The target was a DUF6616 family protein from an unclassified Methylobacterium.

Target sequence: MSHYLIELYTAKPAWLALSQDEREHFLSAIDSAMPLLSKAGVEPMTFGRVDPSQRHPASHSFYAVWRCRDEAALEALVSGIAQSGWHDHFDTINACGEGVGLIDHLSQLGDLA

Starting antibody Fv, with VH and VL each numbered sequentially: VH: EVQLVQSGAEVKKPGASVKVSCKASGYSFSPLIAHWVRQAPGQGLEWMGRIFFPFDETNYAQKFQGRVTMTRDTSISTAYMELSRLRSDDTAVYYCARINLDYWGQGTLVTVSS VL: QSVLTQPPSVSEAPRQRVTISCSGSSSKIRRLHIHWYQQLPGKAPKLLIYYANKRLAGVSDRFSGSKSGTSASLAISGLQSEDEADYYCAALDKDDRTVVFGGGTKLTVL

Computed backbone of the complex, before any changes:
Amino acid sequence: MSHYLIELYTAKPAWLALSQDEREHFLSAIDSAMPLLSKAGVEPMTFGRVDPSQRHPASHSFYAVWRCRDEAALEALVSGIAQSGWHDHFDTINACGEGVGLIDHLSQLGDLA
Amino acid sequence: EVQLVQSGAEVKKPGASVKVSCKASGYSFSPLIAHWVRQAPGQGLEWMGRIFFPFDETNYAQKFQGRVTMTRDTSISTAYMELSRLRSDDTAVYYCARINLDYWGQGTLVTVSS
Amino acid sequence: QSVLTQPPSVSEAPRQRVTISCSGSSSKIRRLHIHWYQQLPGKAPKLLIYYANKRLAGVSDRFSGSKSGTSASLAISGLQSEDEADYYCAALDKDDRTVVFGGGTKLTVL
């Protein structure tokens, strides 16, 4: 069953201090890894800005949603993001795990000790 | 920013193997993709292959298929290239480079002589 | 066995402009990321231009790159003696990240 990574992130001062050329160079390195991740079963689903006007908003500026074929692909994605130097530039929190359907998820919530 | 530090020069006899290491220095991140490129004396650059660290997934140039093995150790941010059944025309400087070949190691001279 | 063709050498006077070409099959150049490298004697290659026309931070604006159809070009204006080096184009496959280098071009500043 599919596994998911949800990231919430905000640029660090180190990112904001980079020139546009330096930012473009870093982002090009991330772009170059994407086809290899895709072959390994990692799908970039969607990315966006956090809308702070909604109820209970995250304090972070951006979000990313990834779907991974299996646990190994999820672990590789998380490791690859760390290896890219992402965390030197973006303050990030992750939520990740196996996806389940709504009915099974309601059972998970109902079964909490 | 990132420095790639390679293992030292090697002298080998024909038929032997050599293993060159390439470690990311400066503690920011590992080579997410490590490429190996060699250059024989007075010659141009020749791509040998690359390894994608997260999946231990390799792609070798056809010329080296069957003789080259690329591996990595993510815990110490190090890539390795092993070339077997060496011959005199394998004498070259061997470079590692990361991701888009944007940062290169200093090179490792491998000399193959009888 | 796709080959990127570069002139083996070019020369030009100081303060002038030189262009180094890099050509291959028409359909392959379009689908590839083209990079340019400078290699000083005894040194590792140094990235100058990536994605055909983007200059790496810290590289002089005297260096510029372009891509058209079957070829890519590196231009160096205001030539200086320090520009004497070998220059390589490289084509990086967008999908499998395999690499092909051009044969290299030796630049002499006369």

Every structure and effect reported here came from a computational prediction, not a measurement.

## Variant 1: VH P54A and N100D

In the starting design, VH Pro54 rested against target Ala76, and VH Asn100 hydrogen-bonded to target Ser32. Set against this first incumbent, the variant was predicted to bind far less well. It could not be placed reliably, so the cause stayed open, though Asp100 may have brought a charge where water could not easily reach it.

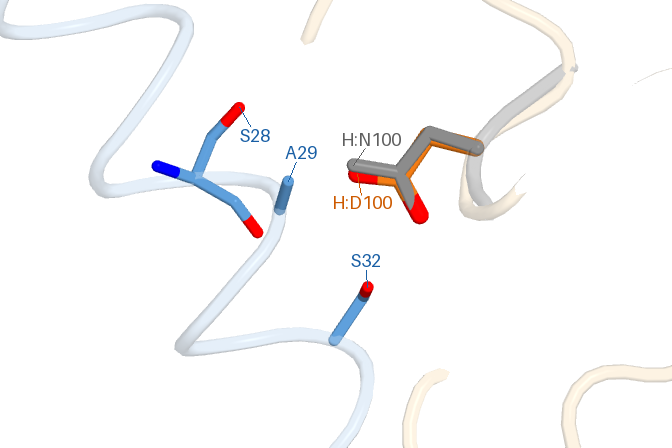
VH N100D is overlaid on the earlier pose, with the old side chain gray, the new one orange, and target Ser28, Ala29 and Ser32 blue. These views use one predicted model apiece and draw its polar contacts as dashes; the text counts only contacts that most of the models share.

## Variant 2: VH L32H and VL Y50D

VH Leu32 touched target Gly80, while the framework residue VL Tyr50 lay against target His25 and Ser28 and hydrogen-bonded to the His25 backbone. Carrying both swaps, the antibody was expected to be a much weaker binder than the incumbent. No dependable pose emerged. Making two packing residues more polar plausibly cost useful burial.

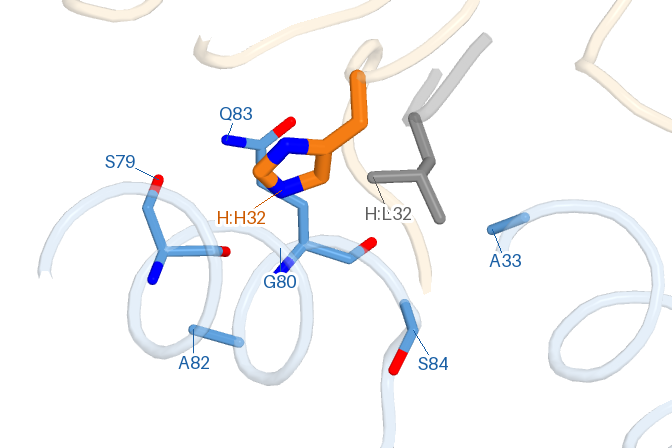
VH L32H is overlaid on the earlier pose near target Gly80, Gln83 and Ser84.

## Variant 3: VH F52L and F53H

In CDR-H2, Phe52 leaned on target Leu36 and Leu37, while its neighbour Phe53 only grazed target Gln83. What these swaps did, basically, was sharply reduce predicted binding. The binding geometry became uncertain. Perhaps leucine could not cover the target's leucines as a broad ring did, but the histidine could also have been responsible.

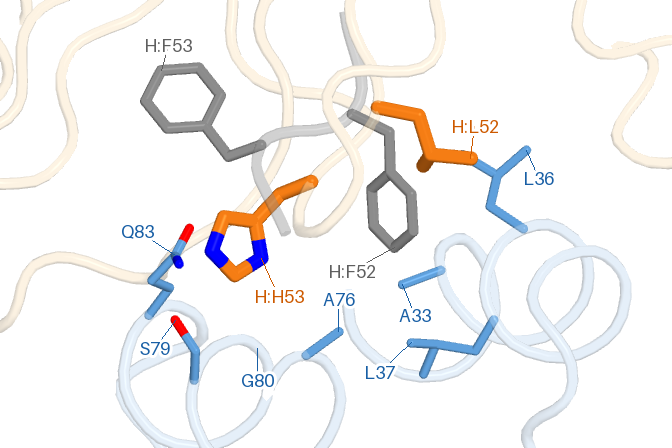
VH F52L and F53H are overlaid on the earlier pose beside target Leu36, Leu37 and Gln83.

## Variant 4: VH I33P and P54R, VL R97L

VH Ile33 met target Leu36, VH Pro54 met target Ala76, and VL Arg97 lay across target Ser32 and Leu36. Computed against the incumbent, the outcome was strongly negative for binding. There was no trustworthy complex to inspect. A new proline might have distorted CDR-H1, or arginine might have crowded the target helix, but no swap could be singled out.

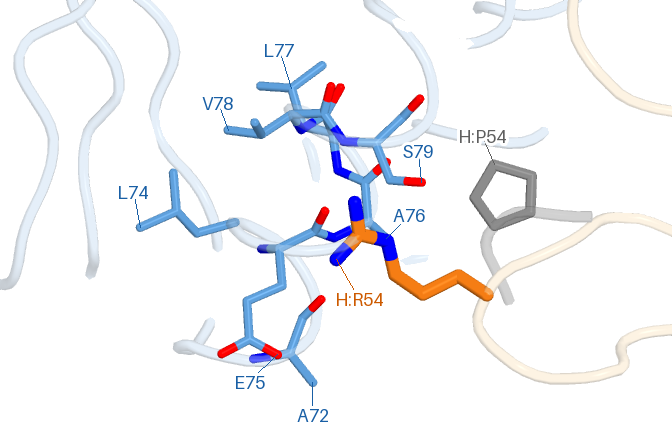
VH P54R is overlaid on the earlier pose near target Glu75, Ala76 and Ser79.

## Variant 5: VH E57L and D102H

VH Glu57 brushed target Leu36, and VH Asp102 both touched and hydrogen-bonded to target His25. Predicted affinity was severely compromised relative to the incumbent. The new contacts could not be assigned with confidence. Both swaps removed an acid, which may have suited the nearby target Lys39 and His25 poorly.

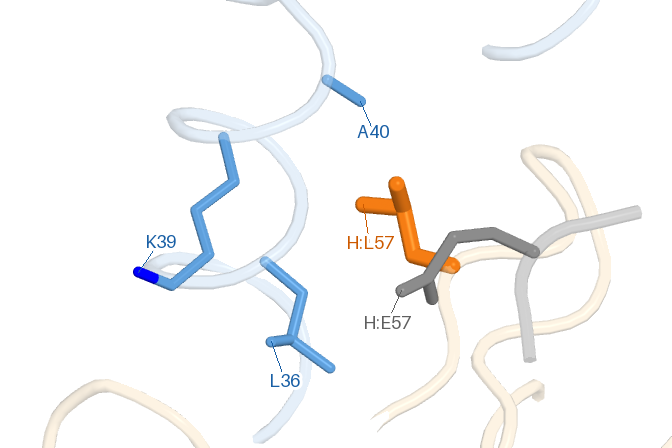
VH E57L is shown with target Leu36, Lys39 and Ala40.

## Variant 6: VH S30T, P31I and E57D

VH Ser30 hydrogen-bonded to target Gln83, which VH Pro31 scarcely reached, and VH Glu57 skimmed target Leu36. Compared with the incumbent, this variant's modelled binding was superior, and all three swaps were carried forward.

VH Thr30 now nestled against target Gln83 and bonded to its backbone, while VH Ile31 stayed marginal. VH Asp57 formed a salt bridge with target Lys39, suggesting that the shorter acid placed its charge better. Packing shifted elsewhere too: VH Phe52, for example, gained target Ala33, while VH Phe29 left target Ser84 and Gly85. The credit belonged to the set.

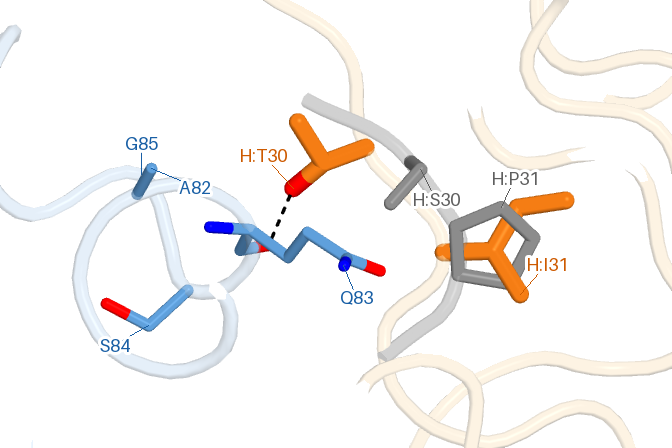
VH S30T and P31I are shown with target Gln83, Ser84 and Gly85.

## Variant 7: VH T30S and VL L56P

VH Thr30 held target Gln83, and VL Leu56 sat against target His25. With these swaps, the antibody was predicted to be a weaker binder than the incumbent. The restored serine kept threonine's contacts, whereas the proline hardly reached His25. Lost cover over that histidine was therefore the likelier explanation.

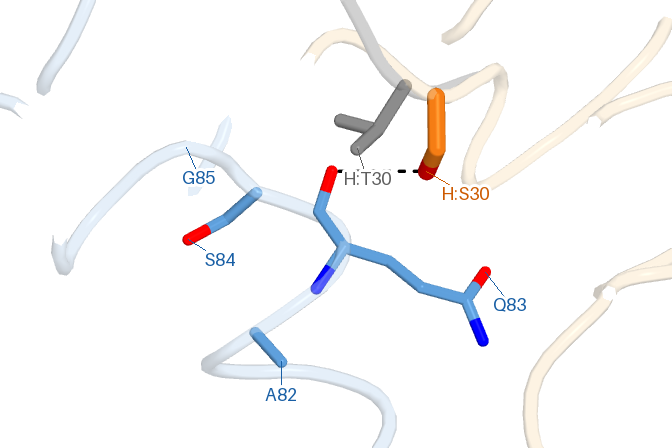
VH T30S appears beside target Gln83 and Ser84.

## Variant 8: VH L32F, P54D and N100H

In the incumbent, VH Leu32 covered target Gly80, Gln83 and Ser84, and VH Pro54 covered target Ala76, Ser79 and Gly80. VH Asn100 still bonded to target Ser32. In essence, the swaps cut computed binding drastically. No convincing pose remained. Glycine and alanine let a partner approach a helix closely, so added bulk or charge there may have been hard to accommodate.

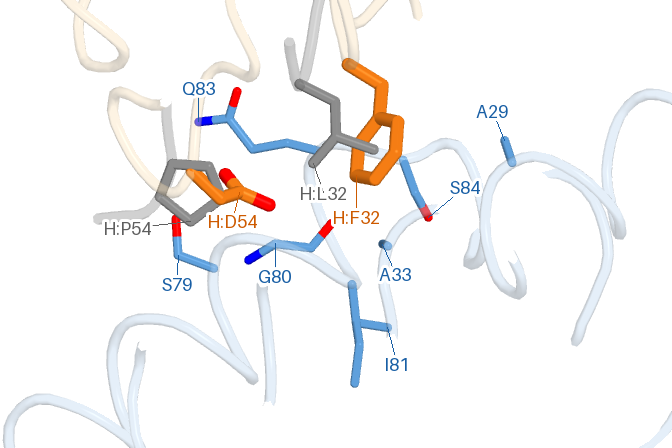
VH L32F and P54D are shown with target Ser79, Gly80, Gln83 and Ser84.

## Variant 9: VL Y50P and R55S

VL Tyr50 pressed on target His25 and bonded to its backbone, while VL Arg55 made only glancing contact with target Asp21. The computed comparison with the incumbent came out heavily negative for binding. The pose was unresolved, but proline could supply neither tyrosine's aromatic face nor its hydroxyl, and it might also have strained the framework.

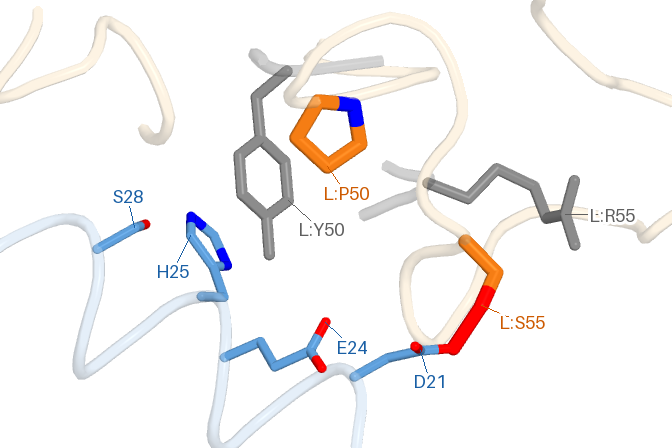
VL Y50P and R55S appear with target Asp21, Glu24, His25 and Ser28.

## Variant 10: VH P54Q and I99L

VH Pro54 sat over target Ala76, Ser79 and Gly80, and VH Ile99 touched target Ala29. Expected affinity was compromised, and the incumbent stayed.

VH Gln54 actually added hydrogen bonds to target Ser79 and the Ala76 backbone, and VH Leu99 still reached target Ala29. However, VH Phe52 lost target Ala33, and both VH Asn100 and VL Arg97 lost hydrogen bonds to target Ser32. The local gains apparently came at the expense of the wider fit.

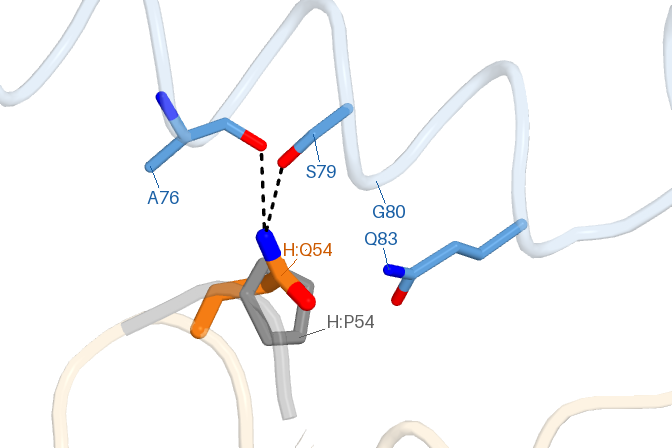
VH P54Q is shown with target Ala76, Ser79 and Gly80.

## Variant 11: VH L32F and R50L

VH Leu32 spanned target Gly80, Gln83 and Ser84. VH Arg50 lay on target Leu36, close to the like charge of target Lys39. Set beside the incumbent, the variant showed far inferior predicted binding.

VH Phe32 kept target Gly80 but traded Gln83 and Ser84 for Ala33, and VH Leu50 found no lasting contact. Any relief from charge repulsion seemed to be outweighed by lost or displaced packing.

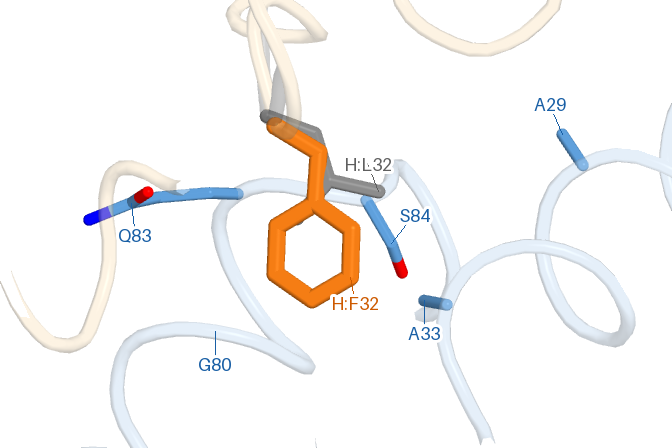
VH L32F appears among target Ala33, Gly80, Gln83 and Ser84.

## Variant 12: VH L32Y and I33H

VH Leu32 occupied that same patch around target Gly80, and VH Ile33 touched target Ser32 and Leu36. Carrying two rings here, the antibody was expected to bind far more weakly than the incumbent. It had no reliable placement, so crowding was only a guess. Every ring tried at VH position 32 had accompanied a large loss, though always alongside other swaps.

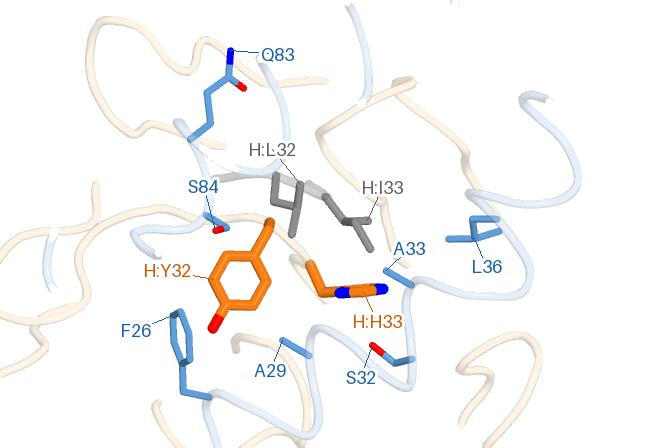
VH L32Y and I33H are shown with target Ser32, Ala33, Leu36 and Gln83.

## Variant 13: VH I33L and VL R97L

VH Ile33 and VL Arg97 both contacted target Ser32 and Leu36, and the arginine also hydrogen-bonded to that serine. What this pair did was boost predicted binding, making it the new incumbent.

VL Leu97 kept both packing contacts without the hydrogen bond, while VH Leu33 merely brushed target Leu36. VH Phe55 gained target Leu36, and VH Ile99 gained target Ser32 and Ala33. Shedding a charge beside a hydrophobic patch may have helped the loops settle. VL R97L had also been in variant 4, a reminder that a losing combination need not condemn each member.

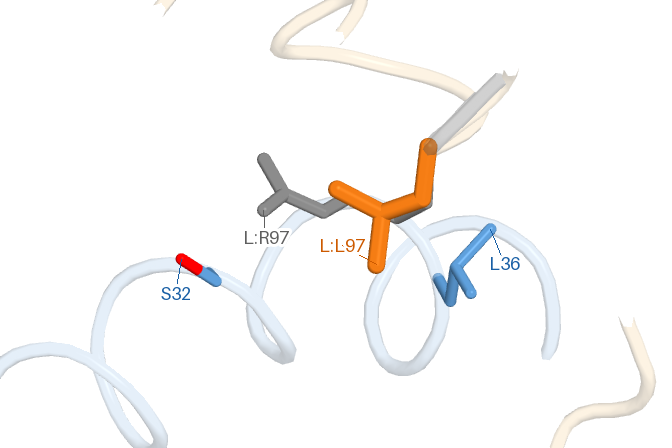
VL R97L appears beside target Ser32 and Leu36.

## Variant 14: VH F55T and N100I

VH Phe55 lay across target Leu36, Lys39 and Ala40, and VH Asn100 hydrogen-bonded to target Ser32. Computed against the incumbent, the outcome was positive for binding, and both swaps were kept.

VH Ile100 settled onto target Ala29, while VH Thr55 only skimmed target Ala40 and Ala76. VL Tyr51 lost hydrogen bonds to target Asp31 and Ser32. A nonpolar partner for Ala29 may have helped, consistent with the losses when aspartate or histidine occupied VH position 100, but the contacts did not fully explain the gain.

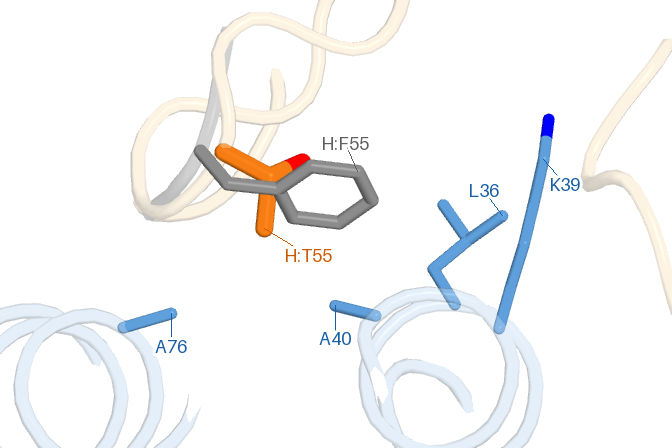
VH F55T is shown with target Leu36, Lys39, Ala40 and Ala76.

## Variant 15: VH D57T and D102N

VH Asp57 made the salt bridge to target Lys39, and VH Asp102 bonded to target His25. Modelled affinity was compromised relative to the incumbent. VH Asn102 preserved the histidine contacts, but VH Thr57 had no stable partner, and packing on target Ala29 and Ala33 fell away. The missing salt bridge was the likelier cause, though it was not tested alone.

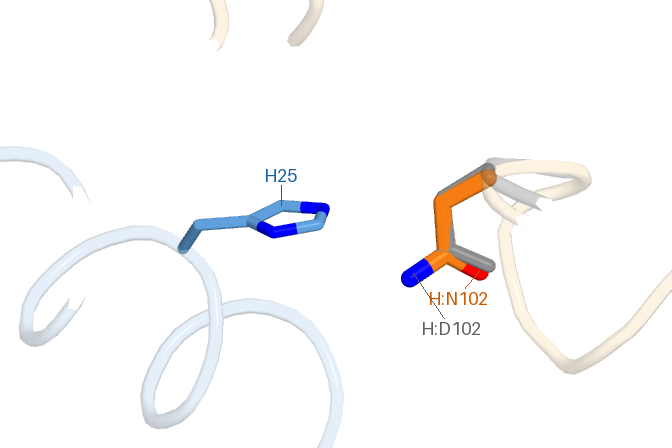
VH D102N appears beside target His25.

## What the predictions favored

The best design was variant 14, predicted to bind far better than the start. It carried VH S30T, P31I, I33L, F55T, E57D and N100I, plus VL R97L.

Final sequence: VH: EVQLVQSGAEVKKPGASVKVSCKASGYSFTILLAHWVRQAPGQGLEWMGRIFFPTDDTNYAQKFQGRVTMTRDTSISTAYMELSRLRSDDTAVYYCARIILDYWGQGTLVTVSS VL: QSVLTQPPSVSEAPRQRVTISCSGSSSKIRRLHIHWYQQLPGKAPKLLIYYANKRLAGVSDRFSGSKSGTSASLAISGLQSEDEADYYCAALDKDDLTVVFGGGTKLTVL

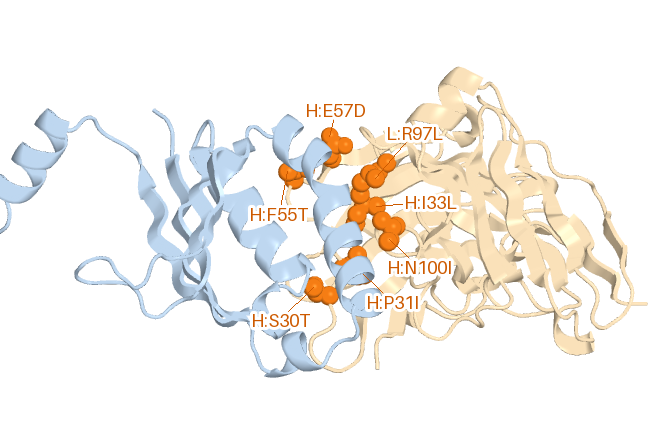
The whole final complex is shown with the target pale blue, the binder pale orange, and side chains changed from the start as orange spheres.

The predictions favored a largely nonpolar centre. Aromatic VH Phe52 covered target Ala33, Leu36 and Leu37, with aliphatic VH Ile99, VH Ile100 and VL Leu97 along target Ala29 to Leu36, and VH Arg50 also leaning on Leu36. On the other target helix, from Ala76 to Ser84, they favored modestly sized side chains: VH Thr30, Leu32 and Pro54.

Around that centre, they favored matched polar partners: VH Asp57 for target Lys39, VL Lys54 for target Glu24, VH Ser28 for target Asp88, and VL Tyr51 for target Ser28. Target His25 was surrounded by VH Asp102 and Tyr103 and by VL Tyr50 and Leu56.

Because swaps always came in groups, the warnings were tentative. The predictions argued against rings at VH position 32, replacing VH Phe52, VH Pro54 or VL Tyr50, uncovering target His25, and removing the acid opposite target Lys39.